Engineer: I want to learn what makes a binder better against the Mut7-C RNAse domain-containing protein from Pseudomonadota. These are the two chains we start from.
Target: METKFLCDAMLARLARYLRAGGYDTALADSASADREVLRQAAVEGRWLITADRKIIEHKAARGRVVMLPHGSLDAQAEVLGKHFAMDWTGRAFSRCLLDNAPLSPVSEQAMDRVPLDVRQSGEAVMQCPSCQRIYWQGSHYRRMMGRLRRWQGAEK
Starting binder: MILMKLDNGITLQKEFDKDGFIVFYLDSGNERYPFAEFDARNEERIREFERELLEIIREYVESGGTDFRELLRLIFKFANEFENQEPF

Predicted structure:
Amino acid sequence: METKFLCDAMLARLARYLRAGGYDTALADSASADREVLRQAAVEGRWLITADRKIIEHKAARGRVVMLPHGSLDAQAEVLGKHFAMDWTGRAFSRCLLDNAPLSPVSEQAMDRVPLDVRQSGEAVMQCPSCQRIYWQGSHYRRMMGRLRRWQGAEK
Amino acid sequence: MILMKLDNGITLQKEFDKDGFIVFYLDSGNERYPFAEFDARNEERIREFERELLEIIREYVESGGTDFRELLRLIFKFANEFENQEPF
């Protein structure tokens, strides 16, 4: 199932992990009123993911909202797994963590910004075509992948 | 390690984990709320994070803040914006 998410502004870390798992995930502007957030989710065909009970009360009937606890990412991922058939690893690191754009292989021009040992290793280096951020399999990648793998192991 | 004690038994803490990361969290006595993590080798970056984090919490407390949920919002927003500046 191709599920798309809109995370409220308090869930920015979760949004980063959803993007790391390859999910198309928008992050609500912190200045947006609840009505604007609900409208965005509806117009863009996204499930609204929120930890704010007020937004659920506002127009609960529009149907595509999941309430999450404020707690750890692990607790939030567990609740998502109860609502969706999540695949945390199959498309891992196919989307930019910052702006949600699909990643492309790094350009030759941007390769100069990659540490020499990473360039020489032959490992894949990806780049966001929108914000130009570069991604490689360093300590941050391994940290996030470890979490995604644990969440994948807990799926149904 | 406790960095700050807040009202109602809430503490700000950091912990070195087995993967060489420092994890920051709030502890309510009932549950841990992790909000940031850094490769422990990034000492200068971590010092900067700690300085700004403590200032945010101090300002919240000095303004009379007592709502734990609001404190979580402030910290999670700050931590995400700070971490977004990291290279991957």
Which part of the target does the binder face?

Analyst: A site rich in arginine: R13 and R16 on one helix, R143, R147 and R150 on another. Around them lie acidic residues (D34, D52, D74) and a greasier patch with F93, L97, L98, Y135, H140 and Y141. The starting binder puts D17, D19 and E37 against the arginines, R69 against D52, N80 and N84 beside R16, and F21 and F88 against the H140 region. The structures and the effects on binding are all computed estimates; nothing here has been measured.

Engineer: Round one is A36L+E37D+R69N, two neighbors on strand 4 and one residue on helix 2. Is the predicted binding stronger or weaker?

Analyst: Weaker, by prediction. In the starting design, E37 forms salt bridges with the target's R13, R143 and R147, R69 pairs with D52, and A36 only grazes R13. The variant has no reliably predicted pose, so its new contacts can't be read. One likely factor is that asparagine has no charge to offer D52, but the three replacements aren't separated. The start remains the best design so far.

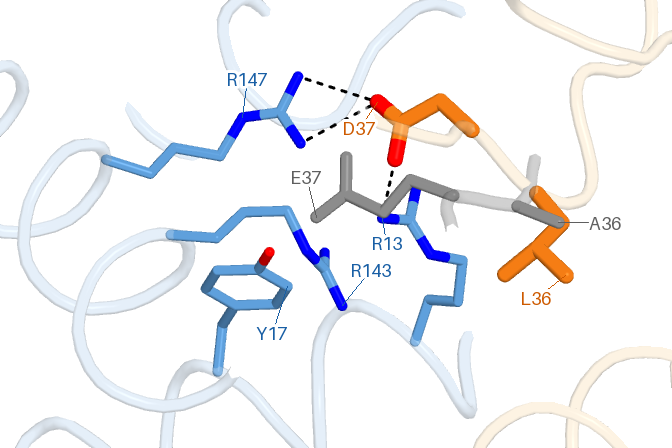
Close-up of A36L and E37D, old side chains gray, new ones orange, and target residues R13, Y17, R143 and R147 blue. Dashes in these pictures mark polar contacts in a single prediction; some don't hold up in repeat predictions, and the text doesn't count them.

Engineer: Next, E31D+R32V, where a loop meets strand 4. Is this variant predicted to bind more strongly than the best design so far?

Analyst: No, about equally. E31 has only slight contact with the target's G71, while D31 packs against H70. R32 has no steady partner, and V32 just brushes G71. Little was at stake at either position, which probably explains the small effect. The start stays in place.

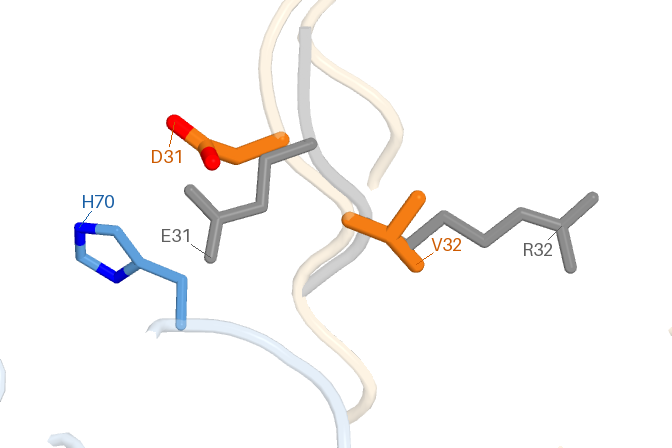
Close-up of E31D and R32V near target residue H70, with the old binder laid onto the new pose.

Engineer: True or false: D39S+N80E, on strand 4 and helix 2, would cost the binder some of its predicted binding?

Analyst: True, some predicted binding is lost. D39 hydrogen-bonds to the target's S139. N80 packs against A12 and bonds to R16 through both its side chain and its backbone. With the replacements, the complex isn't placed with confidence. An acid at 80 might have been expected to suit R16, so the contacts don't explain this result. Neither replacement is kept.

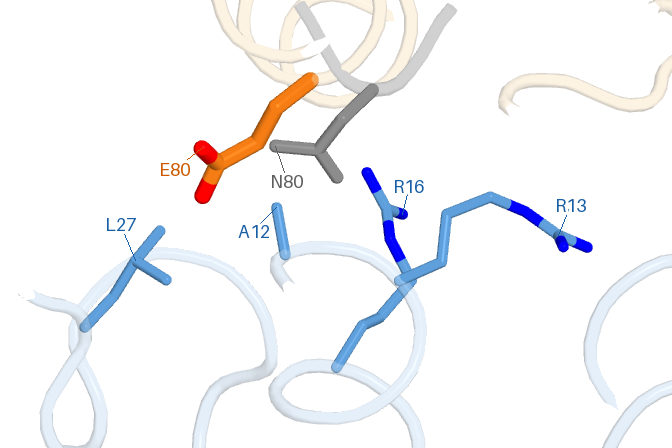
Close-up of N80E with target residues A12, R13, R16 and L27.

Engineer: Now D19Q+R32T+R73M: a loop, strand 4 and helix 2. Stronger or weaker?

Analyst: Neither; the predicted binding is about equal. D19's salt bridge with R143 becomes a hydrogen bond from Q19. T32 makes slight contact with G71, where R32 had no steady partner. M73 packs against the target's M10, which R73 only grazed. The new hydrophobic contact may make up for the lost charge pairing. The start is still the best design so far.

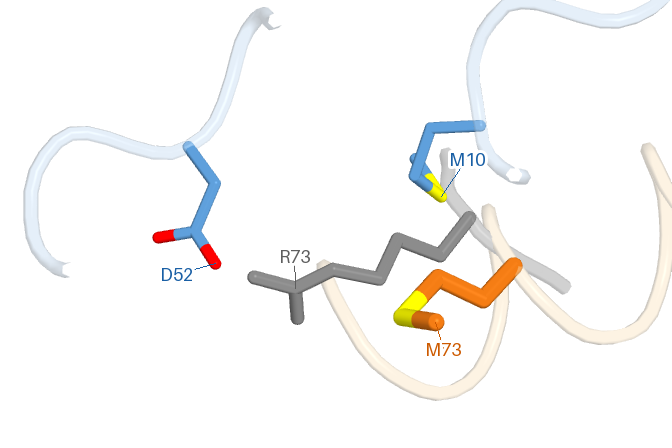
Close-up of R73M with target residues M10 and D52.

Engineer: D19G+E37L takes away two acids, one in a loop and one on strand 4. Is it a stronger binder by prediction?

Analyst: No, far weaker. D19 pairs with R143, and E37 with R13, R143 and R147. Glycine and leucine can't form salt bridges, so the arginines probably lose their partners. The variant's own pose is too uncertain to confirm that. D19Q was tolerated, which makes E37 the likelier weak point, though the pair isn't separated. Both acids stay.

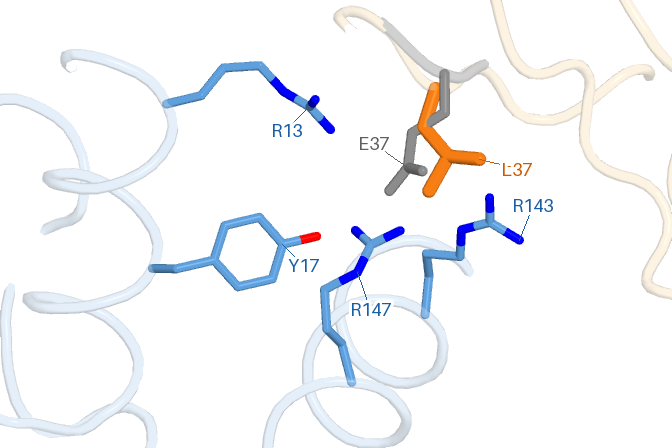
Close-up of E37L, laid onto the earlier design's pose, with target residues R13, Y17, R143 and R147.

Engineer: P34Q+E37D+F88I changes two strand 4 positions and the C-terminal loop residue. True or false: it costs predicted binding?

Analyst: True, predicted binding is lost. Q34 gains packing against G71 and S72. D37 keeps its salt bridges with R13 and R147 but loses the one with R143. I88 still packs against Y135 and H140, but no longer against F93, L97 or Y141. Elsewhere, D17 and D19 lose their salt bridges with R143, and F21 its packing against S139. Isoleucine is smaller than phenylalanine and has no ring, which may account for the thinner contact at 88. The start carries on unchanged.

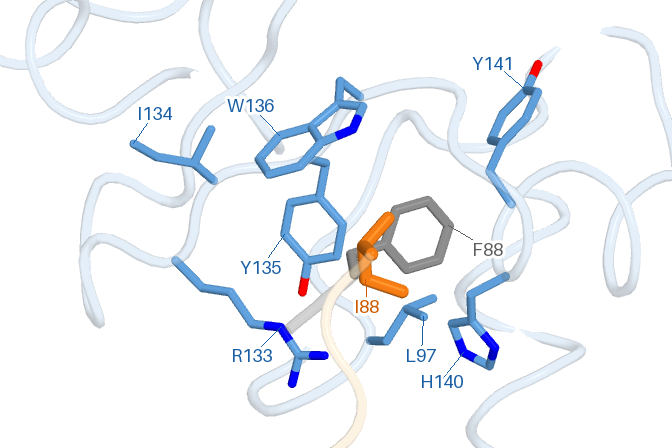
Close-up of F88I with target residues L97, R133, I134, Y135, W136, H140 and Y141.

Engineer: F76Y+E83M, both on helix 2. Stronger or weaker?

Analyst: Stronger, by prediction. Y76 packs against the target's M10, which F76 only grazed. M83 gives up E83's salt bridge with R16 and keeps slight contact with R16 and R133. Losing a salt bridge would not be expected to help, so the contacts explain only part of this, and the pair isn't separated. Y76 and M83 are carried forward in the new best design so far.

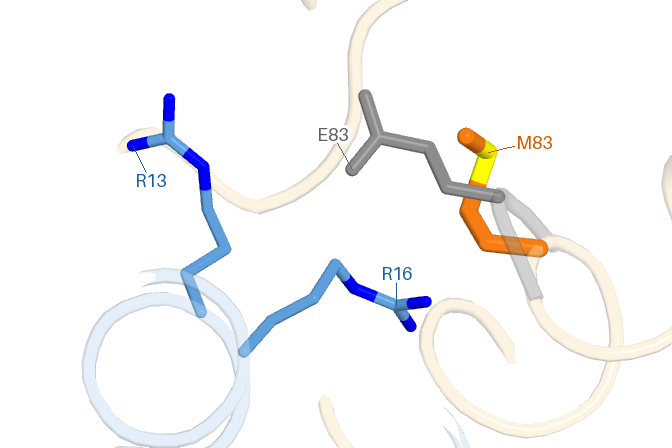
Close-up of E83M with target residues R13 and R16.

Engineer: On that design, V23R+E31R+Q85Y touches strand 3, a loop and helix 2. Is it predicted to be stronger?

Analyst: No, far weaker. V23 lies lightly against R143, E31 packs against H70, and Q85 has slight contact with R133. No trustworthy pose emerges for the variant. An arginine at 23 would bring positive charge toward R143, a plausible source of repulsion, but any of the three could be responsible. The Y76 and M83 design stands.

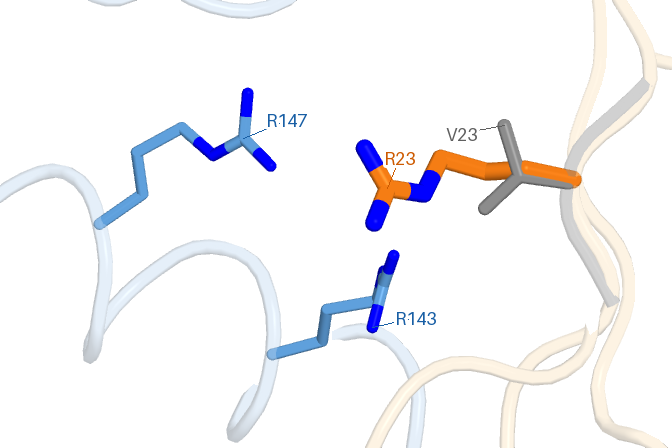
Close-up of V23R, laid onto the earlier design's pose, with target residues R143 and R147.

Engineer: True or false: E31R+P34I+Y76F would cost predicted binding? The last of these restores the original residue on helix 2.

Analyst: False; predicted binding is retained, at about the same level. R31 still packs against H70, and F76 still packs against M10. I34 packs against R13, where P34 packed against G71. E37 loses a hydrogen bond to Y17, while Y33 gains packing against G71 and F88 a backbone hydrogen bond with H140. At 76, the aromatic ring probably matters more than tyrosine's hydroxyl. With no gain, none of the three is adopted.

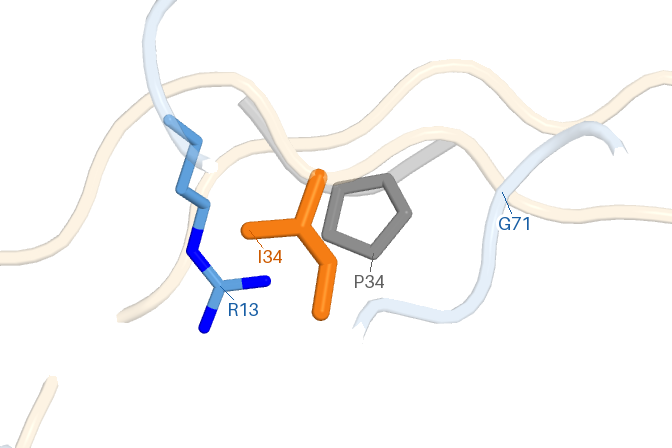
Close-up of P34I with target residues R13 and G71.

Engineer: A36P+E86H, on strand 4 and in the C-terminal loop. Stronger or weaker?

Analyst: Weaker, by prediction. E86's backbone hydrogen bond to R133 disappears, and H86 finds no steady partner. P36 still only brushes R13. Further off, D39 loses S139, N80 loses A12 and N84 loses its hydrogen bond to R16. K18 also ends up near R150, a like charge. New packing of V23 against R13 and Y33 against M10 doesn't make up for this. Proline can't donate a backbone hydrogen bond, so it may disturb the strand. A36 and E86 remain.

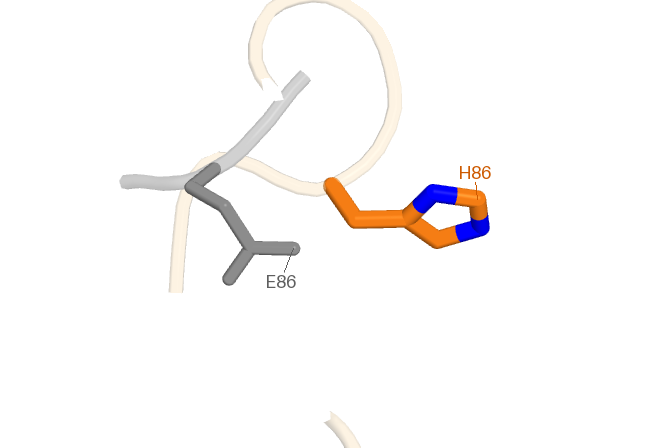
Close-up of E86H, with the old binder laid onto the new pose and no target residue close enough to be drawn.

Engineer: F68L+P87T, on helix 2 and in the end loop. Is it stronger than the best design so far?

Analyst: No, the two are predicted to be equivalent. Position 68 has no steady target contact with either residue. T87 packs against W136, where P87 had slight contact with R133. Meanwhile F88 loses packing against F93, W136 and Y141. The gain and the losses may roughly cancel. Neither replacement is carried forward.

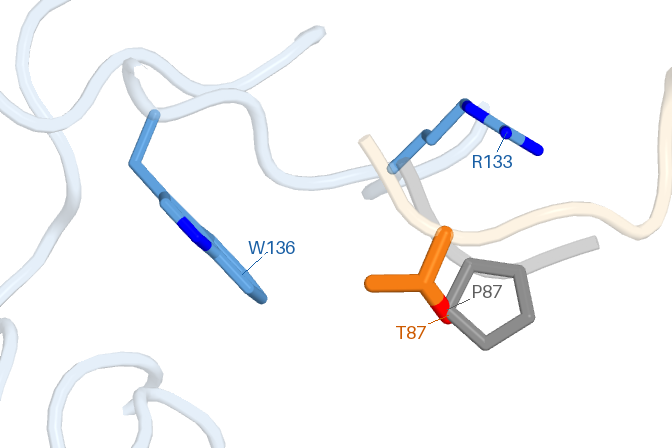
Close-up of P87T with target residues R133 and W136.

Engineer: True or false: E31N+P34V+E86L would cost predicted binding?

Analyst: False; the variant gains predicted binding. N31 touches H70 more lightly than E31 did. V34 packs against R13 instead of G71. L86 keeps the backbone hydrogen bond to R133 that was lost with histidine. These modest shifts don't reveal which replacement helps, and I34 made a similar contact with R13 without a gain. N31, V34 and L86 join Y76 and M83 in the best design so far.

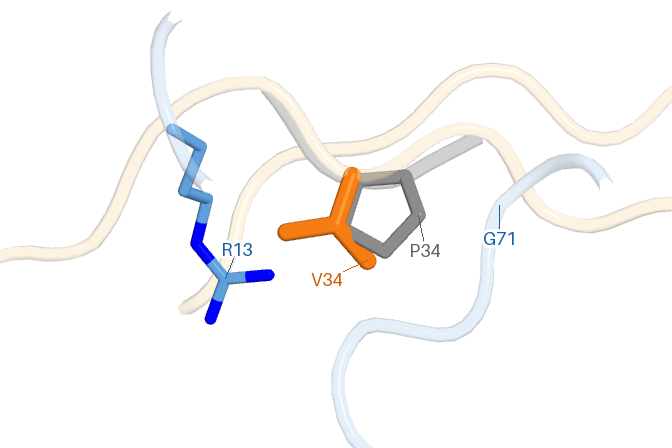
Close-up of P34V with target residues R13 and G71.

Engineer: F21Y+N84S+Q85Y, one on strand 3 and two on helix 2. Stronger or weaker?

Analyst: Far weaker, by prediction. F21 packs against S139, H140 and R143. N84 packs against L98 and makes a backbone hydrogen bond to R133, which Q85 touches lightly. The variant's pose is too uncertain to show what replaces these. Tyrosine would add a polar hydroxyl to a packed ring, one possible problem. Q85Y has now appeared in two large losses, but never alone. The best design so far is unchanged.

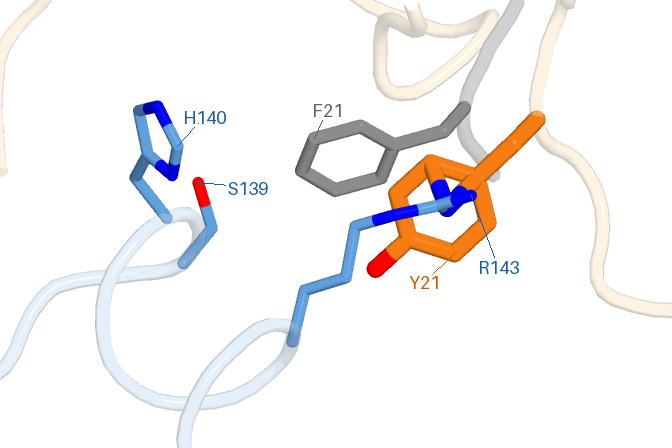
Close-up of F21Y with target residues S139, H140 and R143.

Engineer: D39L+N80Q returns to two positions seen earlier. Is it predicted to be stronger?

Analyst: Yes, stronger. L39 packs against H140 in place of D39's hydrogen bond to S139. Q80 packs against L27, giving up A12 and the hydrogen bond to R16. D17 moves its salt bridge from R143 to R147, and K18 gains one with D74, though it sits near R150. D19 loses R143, and F21 loses S139. The new hydrophobic contact at 39 may contribute, but the two replacements aren't separated. L39 and Q80 are both carried forward.

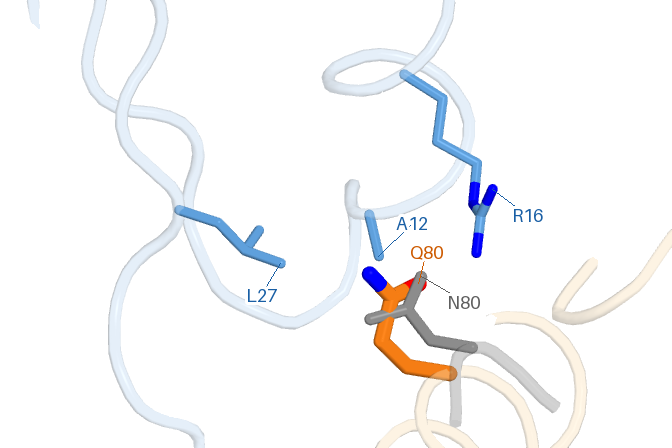
Close-up of N80Q with target residues A12, R16 and L27.

Engineer: True or false: R73K+N84M, both on helix 2, would cost predicted binding?

Analyst: True, predicted binding is lost. R73 pairs with D52 and its side chain bonds to the backbone of S30; K73 has neither contact and packs against M10. M84 keeps its packing against L98 and its backbone bond to R133, but loses R16. Methionine's side chain is a poor hydrogen-bonding group, which fits that loss. D17 and D19 return to R143 and F21 to S139, while D17 loses R147 and K18 leaves both D74 and R150. R73 and N84 stay.

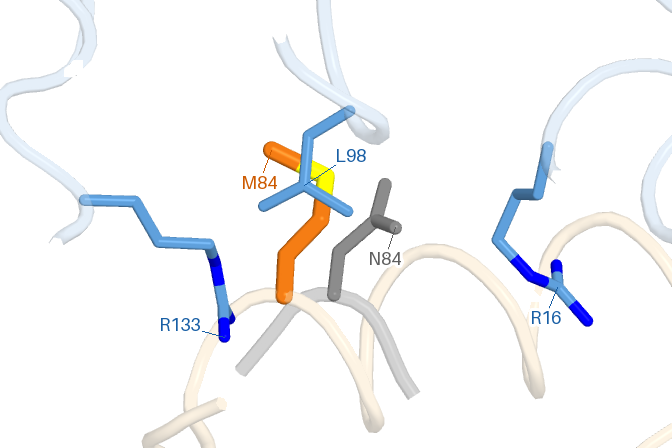
Close-up of N84M with target residues R16, L98 and R133.

Engineer: F21I+N31H, on strand 3 and in the nearby loop. Stronger or weaker?

Analyst: Far weaker, by prediction. F21 packs against H140, R143 and R147, and N31 against H70. No dependable pose is predicted once they are replaced. Isoleucine lacks the flat aromatic ring, a likely handicap at 21, though N31H may share the blame. F21 and N31 are kept.

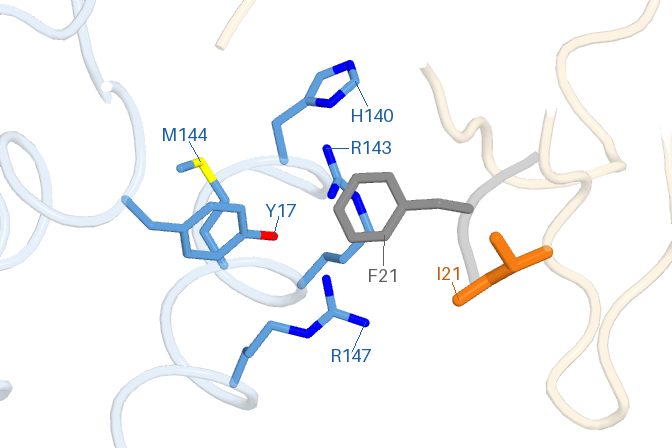
Close-up of F21I with target residues Y17, H140, R143, M144 and R147.

Engineer: E44R+N84M+L86Q spans helix 1, helix 2 and the end loop. Is it stronger?

Analyst: No, far weaker by prediction. Position 44 has no steady target contact before or after. Q86 keeps the backbone bond to R133. M84 loses R16 and its own backbone bond to R133, and only skims L98. R73 loses the S30 backbone, and F88 loses F93 and Y135, while Y76 gains a hydrogen bond to the backbone of M10. Losing asparagine's polar group at 84 is again a plausible factor, but not an isolated one. The best design so far holds.

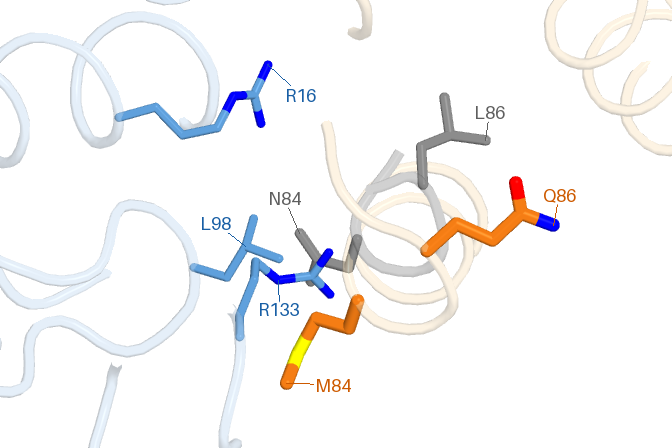
Close-up of N84M and L86Q with target residues R16, L98 and R133.

Engineer: So which design is the overall best?

Analyst: The one from the D39L+N80Q round, predicted to bind far more strongly than the start. It carries E31N, P34V, D39L, F76Y, N80Q, E83M and E86L.
Final binder: MILMKLDNGITLQKEFDKDGFIVFYLDSGNNRYVFAEFLARNEERIREFERELLEIIREYVESGGTDFRELLRLIYKFAQEFMNQLPF

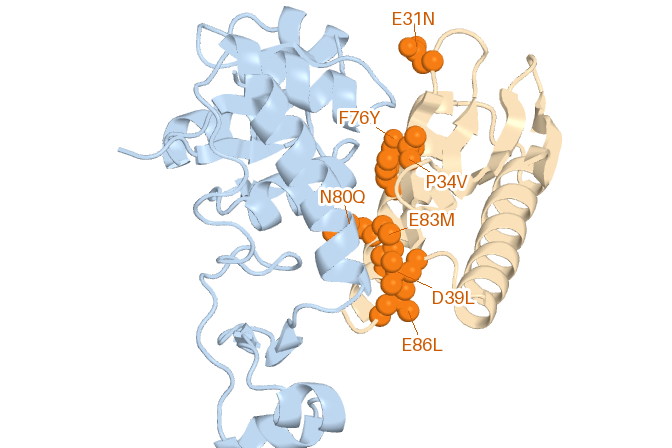
The whole final complex, target pale blue and binder pale orange, with the side chains that differ from the start as orange spheres.

Engineer: What does this target want from a binder?

Analyst: First, the predictions favor acids facing the arginines. E37 reaches R13 and R147, and every round that replaced it lost predicted binding, even with the shorter aspartate, though always alongside other replacements. D17 and D19 support it, with D19 the more forgiving, since glutamine was tolerated there.

Second, they favor positive charge facing the target's acids: R69 toward D34 and D52, and R73 toward D52. R73M was neutral in the starting design, before that salt bridge had formed; R73K came with a loss once it had.

Third, they favor aromatic rings at 21 and 88, against the H140 region, and at 76, against M10. At 21, plain phenylalanine looks safest. N84 seems worth keeping for its bond to R16, since all three rounds that replaced it lost ground. Leucine at 39 and glutamine at 80 arrived together with a gain, as did valine at 34 and leucine at 86.

What to avoid, with less certainty: arginine at 23, tyrosine at 85, and leucine or proline at 36, all seen only in losing combinations. Positions 32 and 68 appear to matter little. Position 31 accepts several side chains, so its part in the losing rounds remains unclear.